Designing a nanobody against UPF0342 protein HMPREF9707_00361

The target is UPF0342 protein HMPREF9707_00361 from Falseniella ignava.

Target sequence: MSDTNIYDTANQLEREIRESSQYNALKEAFERIQANETSKKLFEEFSELNVKLQSQQVSGQEMEEADLEKIQALTEQVGLDELISDLILKEQQMSYLINDLNRVITQPLSDLYHK

Starting nanobody, numbered sequentially along the chain: QVQLQESGGGLVQAGGSLRLSCAASERLSNLYAVGWFRQGPGKEREFAAAISLSGGSTYYADSVKGRFTISRDNDKNTVYLQMNSLKPDDTAVYYCAAAERGLFFTDLFRLKYSYWGQGTQVTVSS

Structure prediction before any mutation:
């Protein structure tokens, strides 16, 4: 019985993902955000405030009213930003690819349990 | 899978200082955030401090603000909690915890501390 090196195959898949149109479109969308100071700052502020609020939620710590108002405003601004909206669209396409690959990878488990 | 190991706990007199270390089995750049949590005798686990590993911002519970400082050393895959002006009420088991970086920007809505260390005891005598 020959052994297949599953991790060599996984490394090859990683390289092919880097060459995919989905990955490269996502990479370009991210780079456009990083190159635009308005979008970059919005992206960063939204991300950092979410870390703060989520950390407080885990401990049951009360959130400041000003922060709750700010996250609502940032969420609206994120939704209106053309570069961030494009990133989200590209993330959806990348997510479809990842989901398809995951179905292939997990098919043996699905077969075993027959649900 | 991320393994976390705390160290640096011990017994210290009130007013003293300790530095806790949290060594990660993986590059800190693969993590979204690292936090320190603590559980005192007969109490619920509570948040103490966190650092965002993408932007470097730090966050503190009101009870420790001004006395504790969270920091990181990416080369050592280690996050630190410098604890100064310690009080008996700071006595607790201190846990570090990590949230994985999600694949997507939209994963920020699902941030969760999924990996936890075993804890290190800090005892502050009066």
């Amino acid at each position: 019985m020959s052994d297949t090196n599953i991790y060599d195959t996984a490394n090859q898949l990683e390289r092919e993902i880097r060459e995919s149109s989905q990955y490269n479109a996502l990479k370009e969308a991210f780079e456009r955000i990083q190159a635009n100071e308005t979008s970059k700052k919005l992206f960063e502020e939204f991300s950092e405030l979410n870390v703060k609020l989520q950390s407080q939620q885990v401990s049951g710590q009360e959130m400041e009213e000003a922060d709750l108002e700010k996250i609502q405003a940032l969420t609206e601004q994120v939704g209106l930003d053309e570069l961030i909206s494009d990133l989200i669209l590209k993330e959806q396409q990348m997510s479809y690819l990842i989901n398809d690959l995951n179905r292939v990878i997990t098919q043996p488990l699905s077969d075993l349990y027959h649900k | 899978q991320v393994q976390l190991q705390e160290s640096g706990g011990g017994l210290v007199q009130a007013g003293g200082s300790l530095r806790l270390s949290c060594a990660a089995s993986e590059r800190l750049s693969n993590l979204y955030a690292v936090g320190w949590f603590r559980q005192g005798p007969g109490k619920e686990r509570e948040f103490a401090a966190a650092i965002s590993l993408s932007g470097g911002s730090t966050y503190y519970a009101d009870s420790v603000k001004g006395r504790f400082t969270i920091s990181r050393d990416n080369d050592k895959n280690t996050v630190y909690l410098q604890m100064n002006s310690l009080k008996p009420d700071d006595t607790a088991v201190y846990y570090c915890a990590a949230a994985e970086r999600g694949l997507f920007f939209t994963d920020l809505f699902r941030l969760k501390y999924s990996y936890w260390g075993q804890g290190t005891q800090v005892t502050v005598s009066s």

All structures and binding effects described here come from computation, not from measurement.

Trial 1. For the Y113L variant, the predicted affinity declines. Y113, in the binder's CDR3, hydrogen-bonds to the target's S55 and packs against both S55 and V58. Leucine keeps a hydrophobic surface but has neither the hydroxyl nor the reach of tyrosine, which may explain the decline. The variant has no reliable modelled pose, and the starting design remains the current lead.

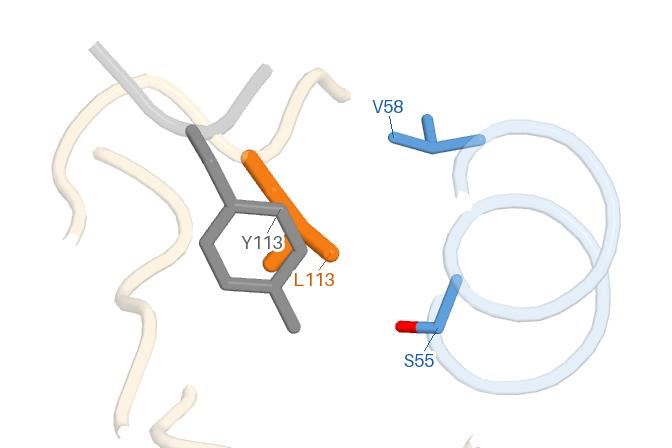
Y113L beside target S55 and V58, with the old side chain in gray, the new one in orange and target residues in blue. In every panel, a dashed line is a polar contact in that particular model; the text counts only contacts that most of the models share.

Trial 2. Y113N, compared with the current lead, is predicted to reduce affinity. Asparagine can form hydrogen bonds, but it is much shorter than tyrosine and offers little surface to the target's V58. Again the binding mode is uncertain. With leucine also falling short, the position seems to need a ring and a polar tip together, so Y113 stays.

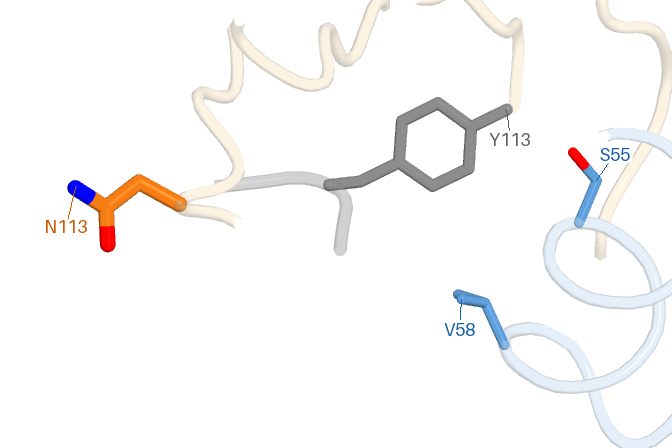
Y113N laid onto the earlier design's pose, near target S55 and V58.

Trial 3. Relative to the current lead, T106K seems to disfavor complex formation in the model. The binder's T106, also in CDR3, rests against the target's I88. A long, charged lysine may be hard to accommodate where a compact threonine meets a hydrophobic side chain, though there is no trustworthy pose to confirm this. The substitution is dropped.

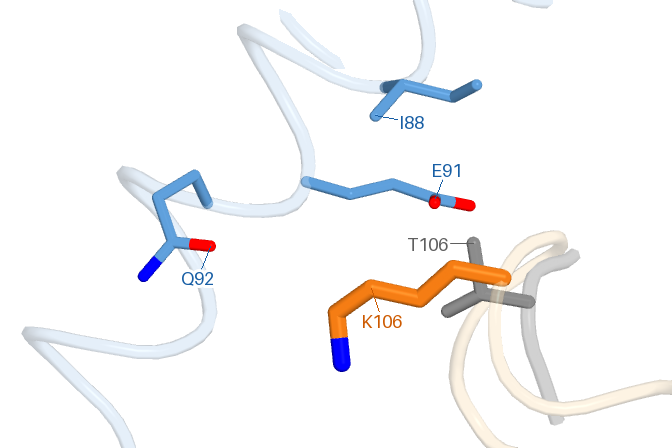
T106K with target I88, E91 and Q92.

Trial 4. Variant A33R is predicted to be affinity-lowering. In the binder's CDR1, the methyl group of A33 packs against the target's V51, a helical residue also touched by the binder's Y32, S52 and Y59. Arginine plausibly brings too much bulk and charge to this crowded spot. The variant cannot be placed with confidence, and alanine is kept.

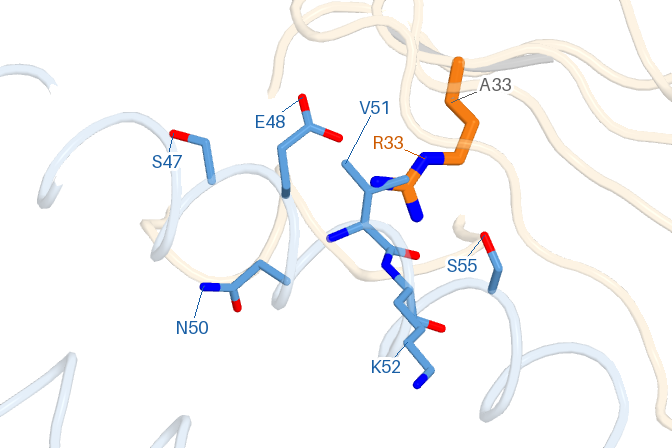
A33R laid onto the earlier design's pose, among target S47, E48, N50, V51, K52 and S55.

Trial 5. For the F105L variant, the predicted affinity improves greatly. F105 in the binder's CDR3 lies against a hydrophobic patch made of the target's F43, F46, V78, I84, L87 and I88. Leucine touches a narrower set, keeping F43 and L87 and adding F30, while the backbone hydrogen bond to target E91 survives. Elsewhere, binder T106 gains a hydrogen bond to E91, binder F37 packs on target S55, and the backbone of binder F47 bonds to target S59. Binder Y32 loses its bond to the backbone of target S47. The smaller, branched side chain may let the whole nanobody settle more comfortably. F105L becomes the current lead.

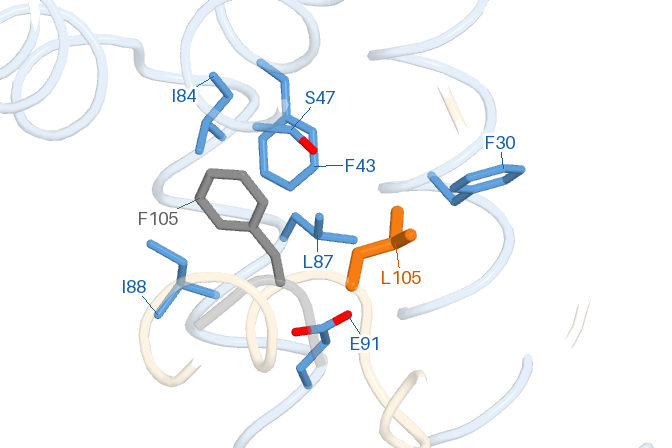
F105L among target F30, F43, S47, I84, L87, I88 and E91.

Trial 6. L105S, compared with the current lead, is predicted to reduce affinity sharply, and no dependable pose emerges. Serine is too small and polar to replace leucine's packing against the target's F30, F43 and L87. The benefit of shrinking this side chain therefore has a limit: the patch appears to need a substantial hydrophobic group. L105 is retained.

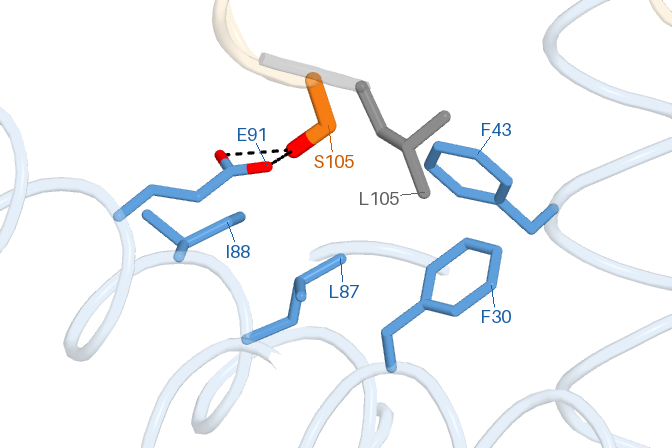
L105S with target F30, F43, L87, I88 and E91.

Trial 7. Relative to the current lead, Y59E is predicted to strongly disfavor complex formation. Y59, in the binder's CDR2, hydrogen-bonds to both the side chain and the backbone of the target's E48, and packs on V51 and K52. Glutamate removes the ring and the hydroxyl donor, and would bring a negative charge near E48. Any of these could matter, since the variant's pose is unresolved. Tyrosine stays.

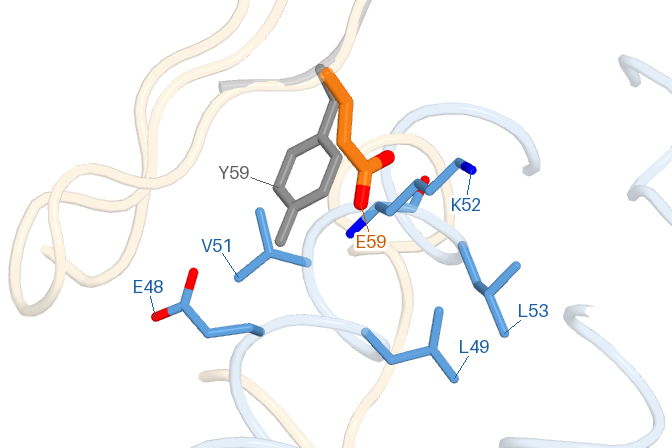
Y59E laid onto the earlier design's pose, near target E48, L49, V51, K52 and L53.

Trial 8. Variant Y59N is computed to be strongly affinity-lowering. Asparagine is neutral and can donate hydrogen bonds, yet it too leaves the binding mode uncertain. Charge alone is thus unlikely to explain the sensitivity of this position. A short amide probably cannot reach the target's E48 while covering V51 and K52, and the current lead is unchanged.

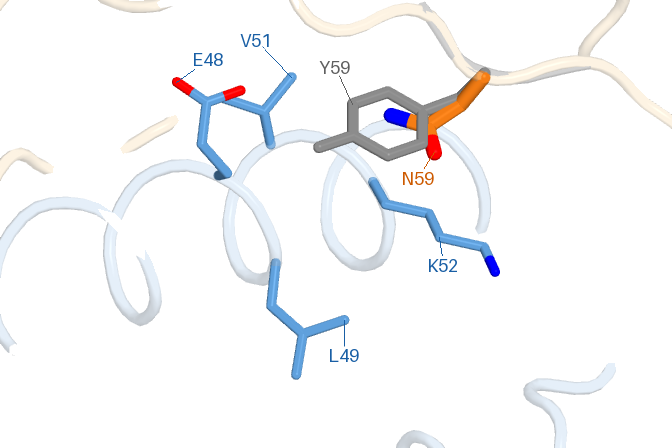
Y59N laid onto the earlier design's pose, near target E48, L49, V51 and K52.

Trial 9. For the L111P variant, the predicted affinity improves. L111 in the binder's CDR3 packs on the target's V51 and Q54, and proline keeps both while adding N50. The surrounding contacts shift too. Binder Y32 regains its hydrogen bond to the backbone of target S47, binder T106 packs on target F43, and binder F109 packs on S47. Meanwhile binder L108 gives up its packing on target F43, F46 and S47. Proline restricts the backbone, so it may hold the loop in a shape that suits this helix. L111P joins F105L in the current lead.

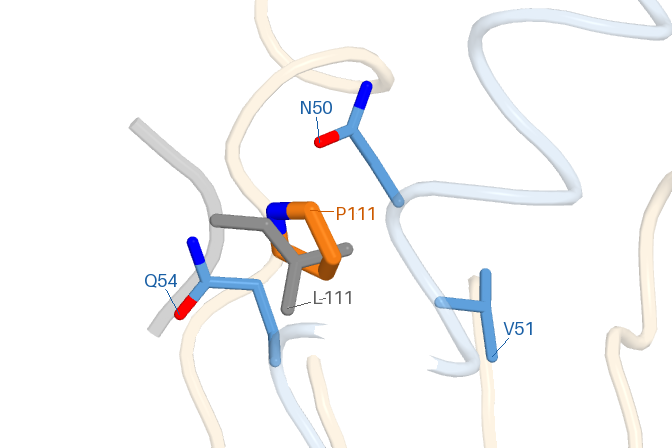
L111P against target N50, V51 and Q54.

Trial 10. Y113R, compared with the current lead, is predicted to reduce affinity by a wide margin. The binder's tyrosine now packs on the target's Q54 as well as S55 and V58, and still hydrogen-bonds to S55. Arginine has length and hydrogen-bond donors, but a flexible, charged chain seems a poor replacement for a rigid ring on this uncharged surface. No convincing pose is found, and Y113 stays.

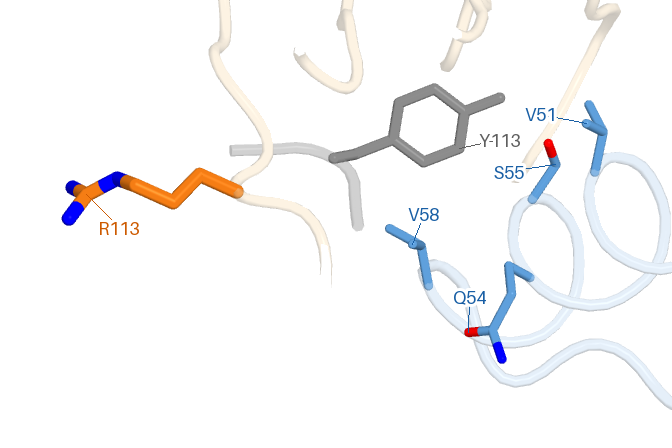
Y113R laid onto the earlier design's pose, near target V51, Q54, S55 and V58.

Trial 11. Relative to the current lead, L108Q seems to favor complex formation in the model. By now the binder's L108, in CDR3, only grazes the target's F43, S47 and N50, and glutamine does the same. Elsewhere, binder F47 loses a backbone hydrogen bond to target Q61, and binder F109 stops packing on target S47. These contacts do not explain the gain. One possibility is that a polar side chain suits a position with so little packing. L108Q is carried forward with F105L and L111P.

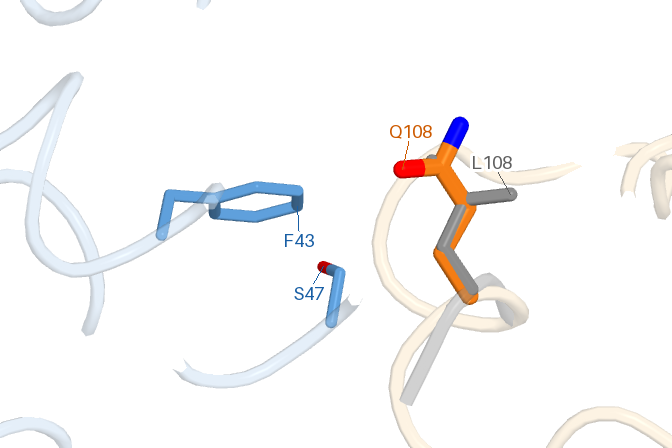
L108Q near target F43 and S47.

Trial 12. Variant Y59R is predicted to be strongly affinity-lowering. In principle, arginine could pair with the target's E48, but it would also put a positive charge near the target's K52, and the complex cannot be modelled reliably. Acidic, neutral and basic replacements have now all fared badly, which points to the fit of the tyrosine itself. The substitution is discarded.

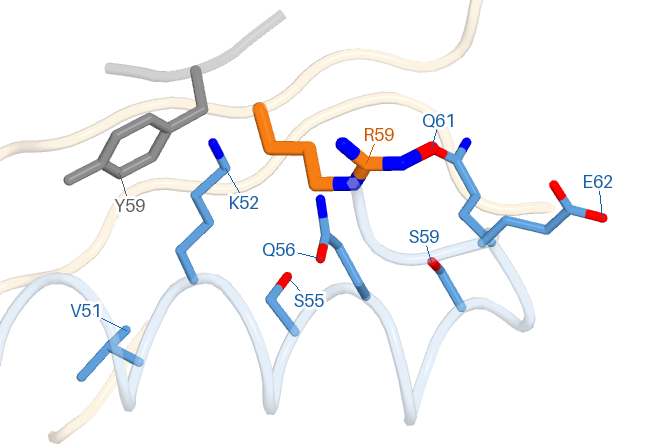
Y59R with target V51, K52, S55, Q56, S59, Q61 and E62.

Trial 13. For the P111E variant, the predicted affinity declines steeply. The binder's proline sits against the target's N50, V51 and Q54. Glutamate would free the backbone and put a charge where both leucine and proline offer a nonpolar surface. Without a credible pose, these possible costs cannot be separated. P111 is kept.

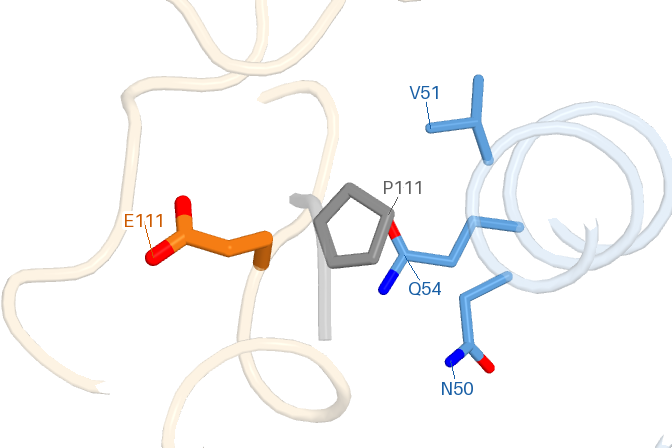
P111E beside target N50, V51 and Q54.

Trial 14. T106S, compared with the current lead, is predicted to roughly preserve affinity. The binder's T106 packs on the target's F43, L87 and E91, and hydrogen-bonds to E91 through both its backbone and its side chain. Serine loses the packing but keeps those bonds, while binder F109 picks up a contact with target V78. This suggests that the hydrogen bonds matter more than threonine's methyl group. With no clear gain, the current lead keeps T106.

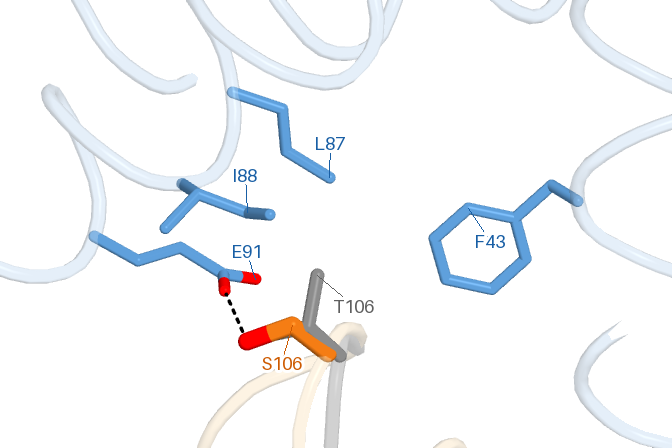
T106S with target F43, L87, I88 and E91.

Trial 15. Relative to the current lead, Y59L is predicted to disfavor complex formation. Leucine still packs on the target's V51 and K52 but makes no hydrogen bonds to E48. The binder's S52 and G55 also lose their bonds to E48, and binder F37 loses contact with target V58. New packing of binder S57 on E48 and a backbone bond from binder F47 to target Q61 apparently do not compensate. Tyrosine seems to support the wider CDR2 network around E48, and it is retained.

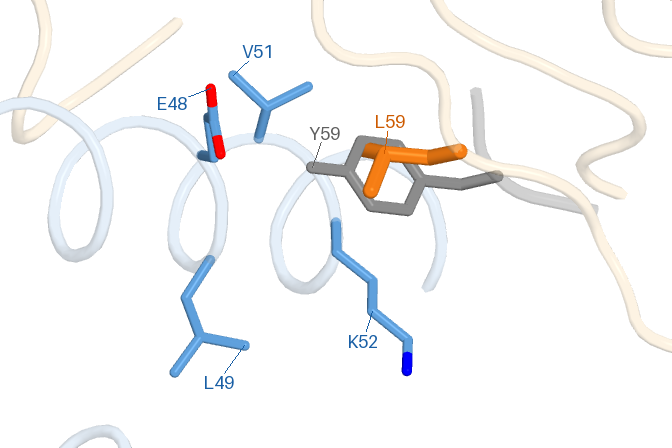
Y59L with target E48, L49, V51 and K52.

Trial 16. Variant L103W is computed to be strongly affinity-lowering. L103 in the binder's CDR3 only brushes the target's I98, whereas tryptophan packs against it. That added contact does not account for the outcome. The bulky ring might strain the loop that carries the binder's F104, L105 and T106, but this is conjecture. L103 stays.

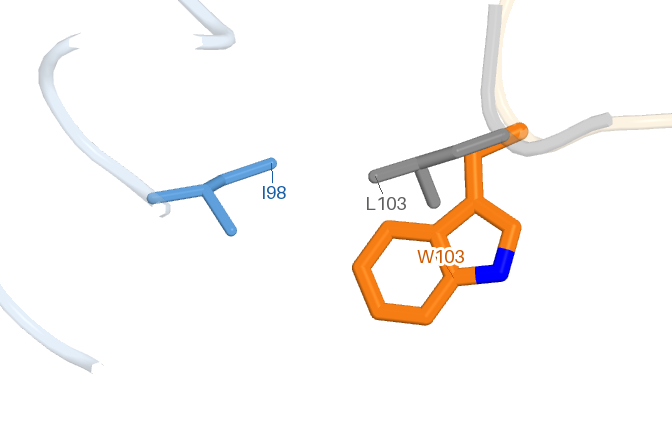
L103W beside target I98.

Trial 17. For the Y59E variant, now made on the lead carrying F105L/L108Q/L111P, the predicted affinity again declines sharply. This time there is a pose to inspect: the binder's glutamate packs on the target's K52 and forms a salt bridge with it. However, the hydrogen bonds to target E48 and the packing on V51 are gone. The ion pair appears to be a poor trade for what tyrosine provides, and the current lead stands.

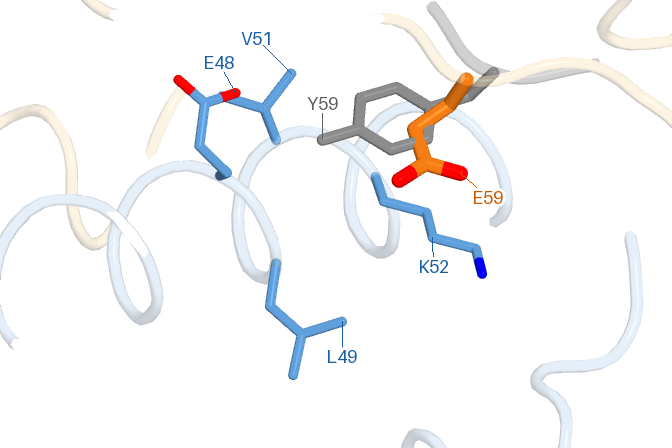
Y59E with target E48, L49, V51 and K52.

The best design overall is F105L/L108Q/L111P, with all three substitutions in CDR3. It is predicted to bind far better than the starting nanobody, and its interface is modelled with confidence.

Final sequence: QVQLQESGGGLVQAGGSLRLSCAASERLSNLYAVGWFRQGPGKEREFAAAISLSGGSTYYADSVKGRFTISRDNDKNTVYLQMNSLKPDDTAVYYCAAAERGLFLTDQFRPKYSYWGQGTQVTVSS

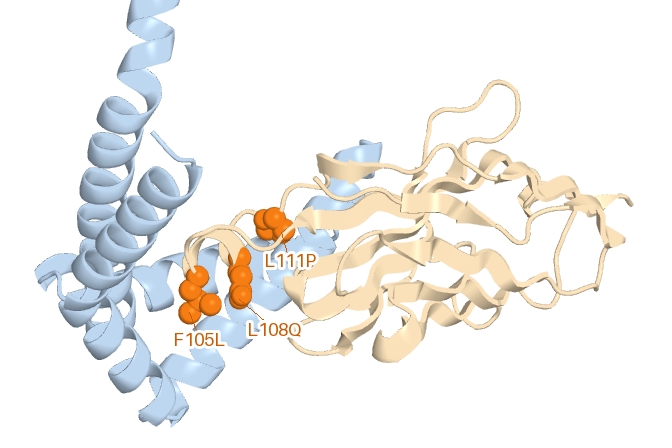
The whole final complex, with the target in pale blue, the binder in pale orange and the side chains that differ from the start as orange spheres.

What does this target want from a binder? Along the target helix running from S47 to S59, the predictions favor tyrosines that pack and hydrogen-bond at once. Binder Y59 covers V51 and K52 and joins binder S52, G55 and S57 in bonding to E48. Binder Y113 covers Q54, S55 and V58 and bonds to S55. Every replacement tried for either tyrosine lowers predicted affinity. Near target V51, the predictions prefer compact, nonpolar side chains, with alanine at binder position 33 and proline at 111.

At the hydrophobic patch formed by target F30, F43 and L87, the predictions favor leucine at binder position 105 over both phenylalanine and serine. Next door at 106, a small hydroxyl-bearing residue, threonine or serine, can bond to target E91. The lightly engaged binder position 108 does better with glutamine than with leucine. The binder's F104 and F109 and its framework residues F37, F47 and W116 add further packing, though none of them is tested here.

The predictions argue against charged side chains at binder positions 33, 59, 106, 111 and 113, and against tryptophan at 103. They also caution against valuing a new contact for its own sake, since both a salt bridge to target K52 and closer packing on target I98 come with large predicted losses.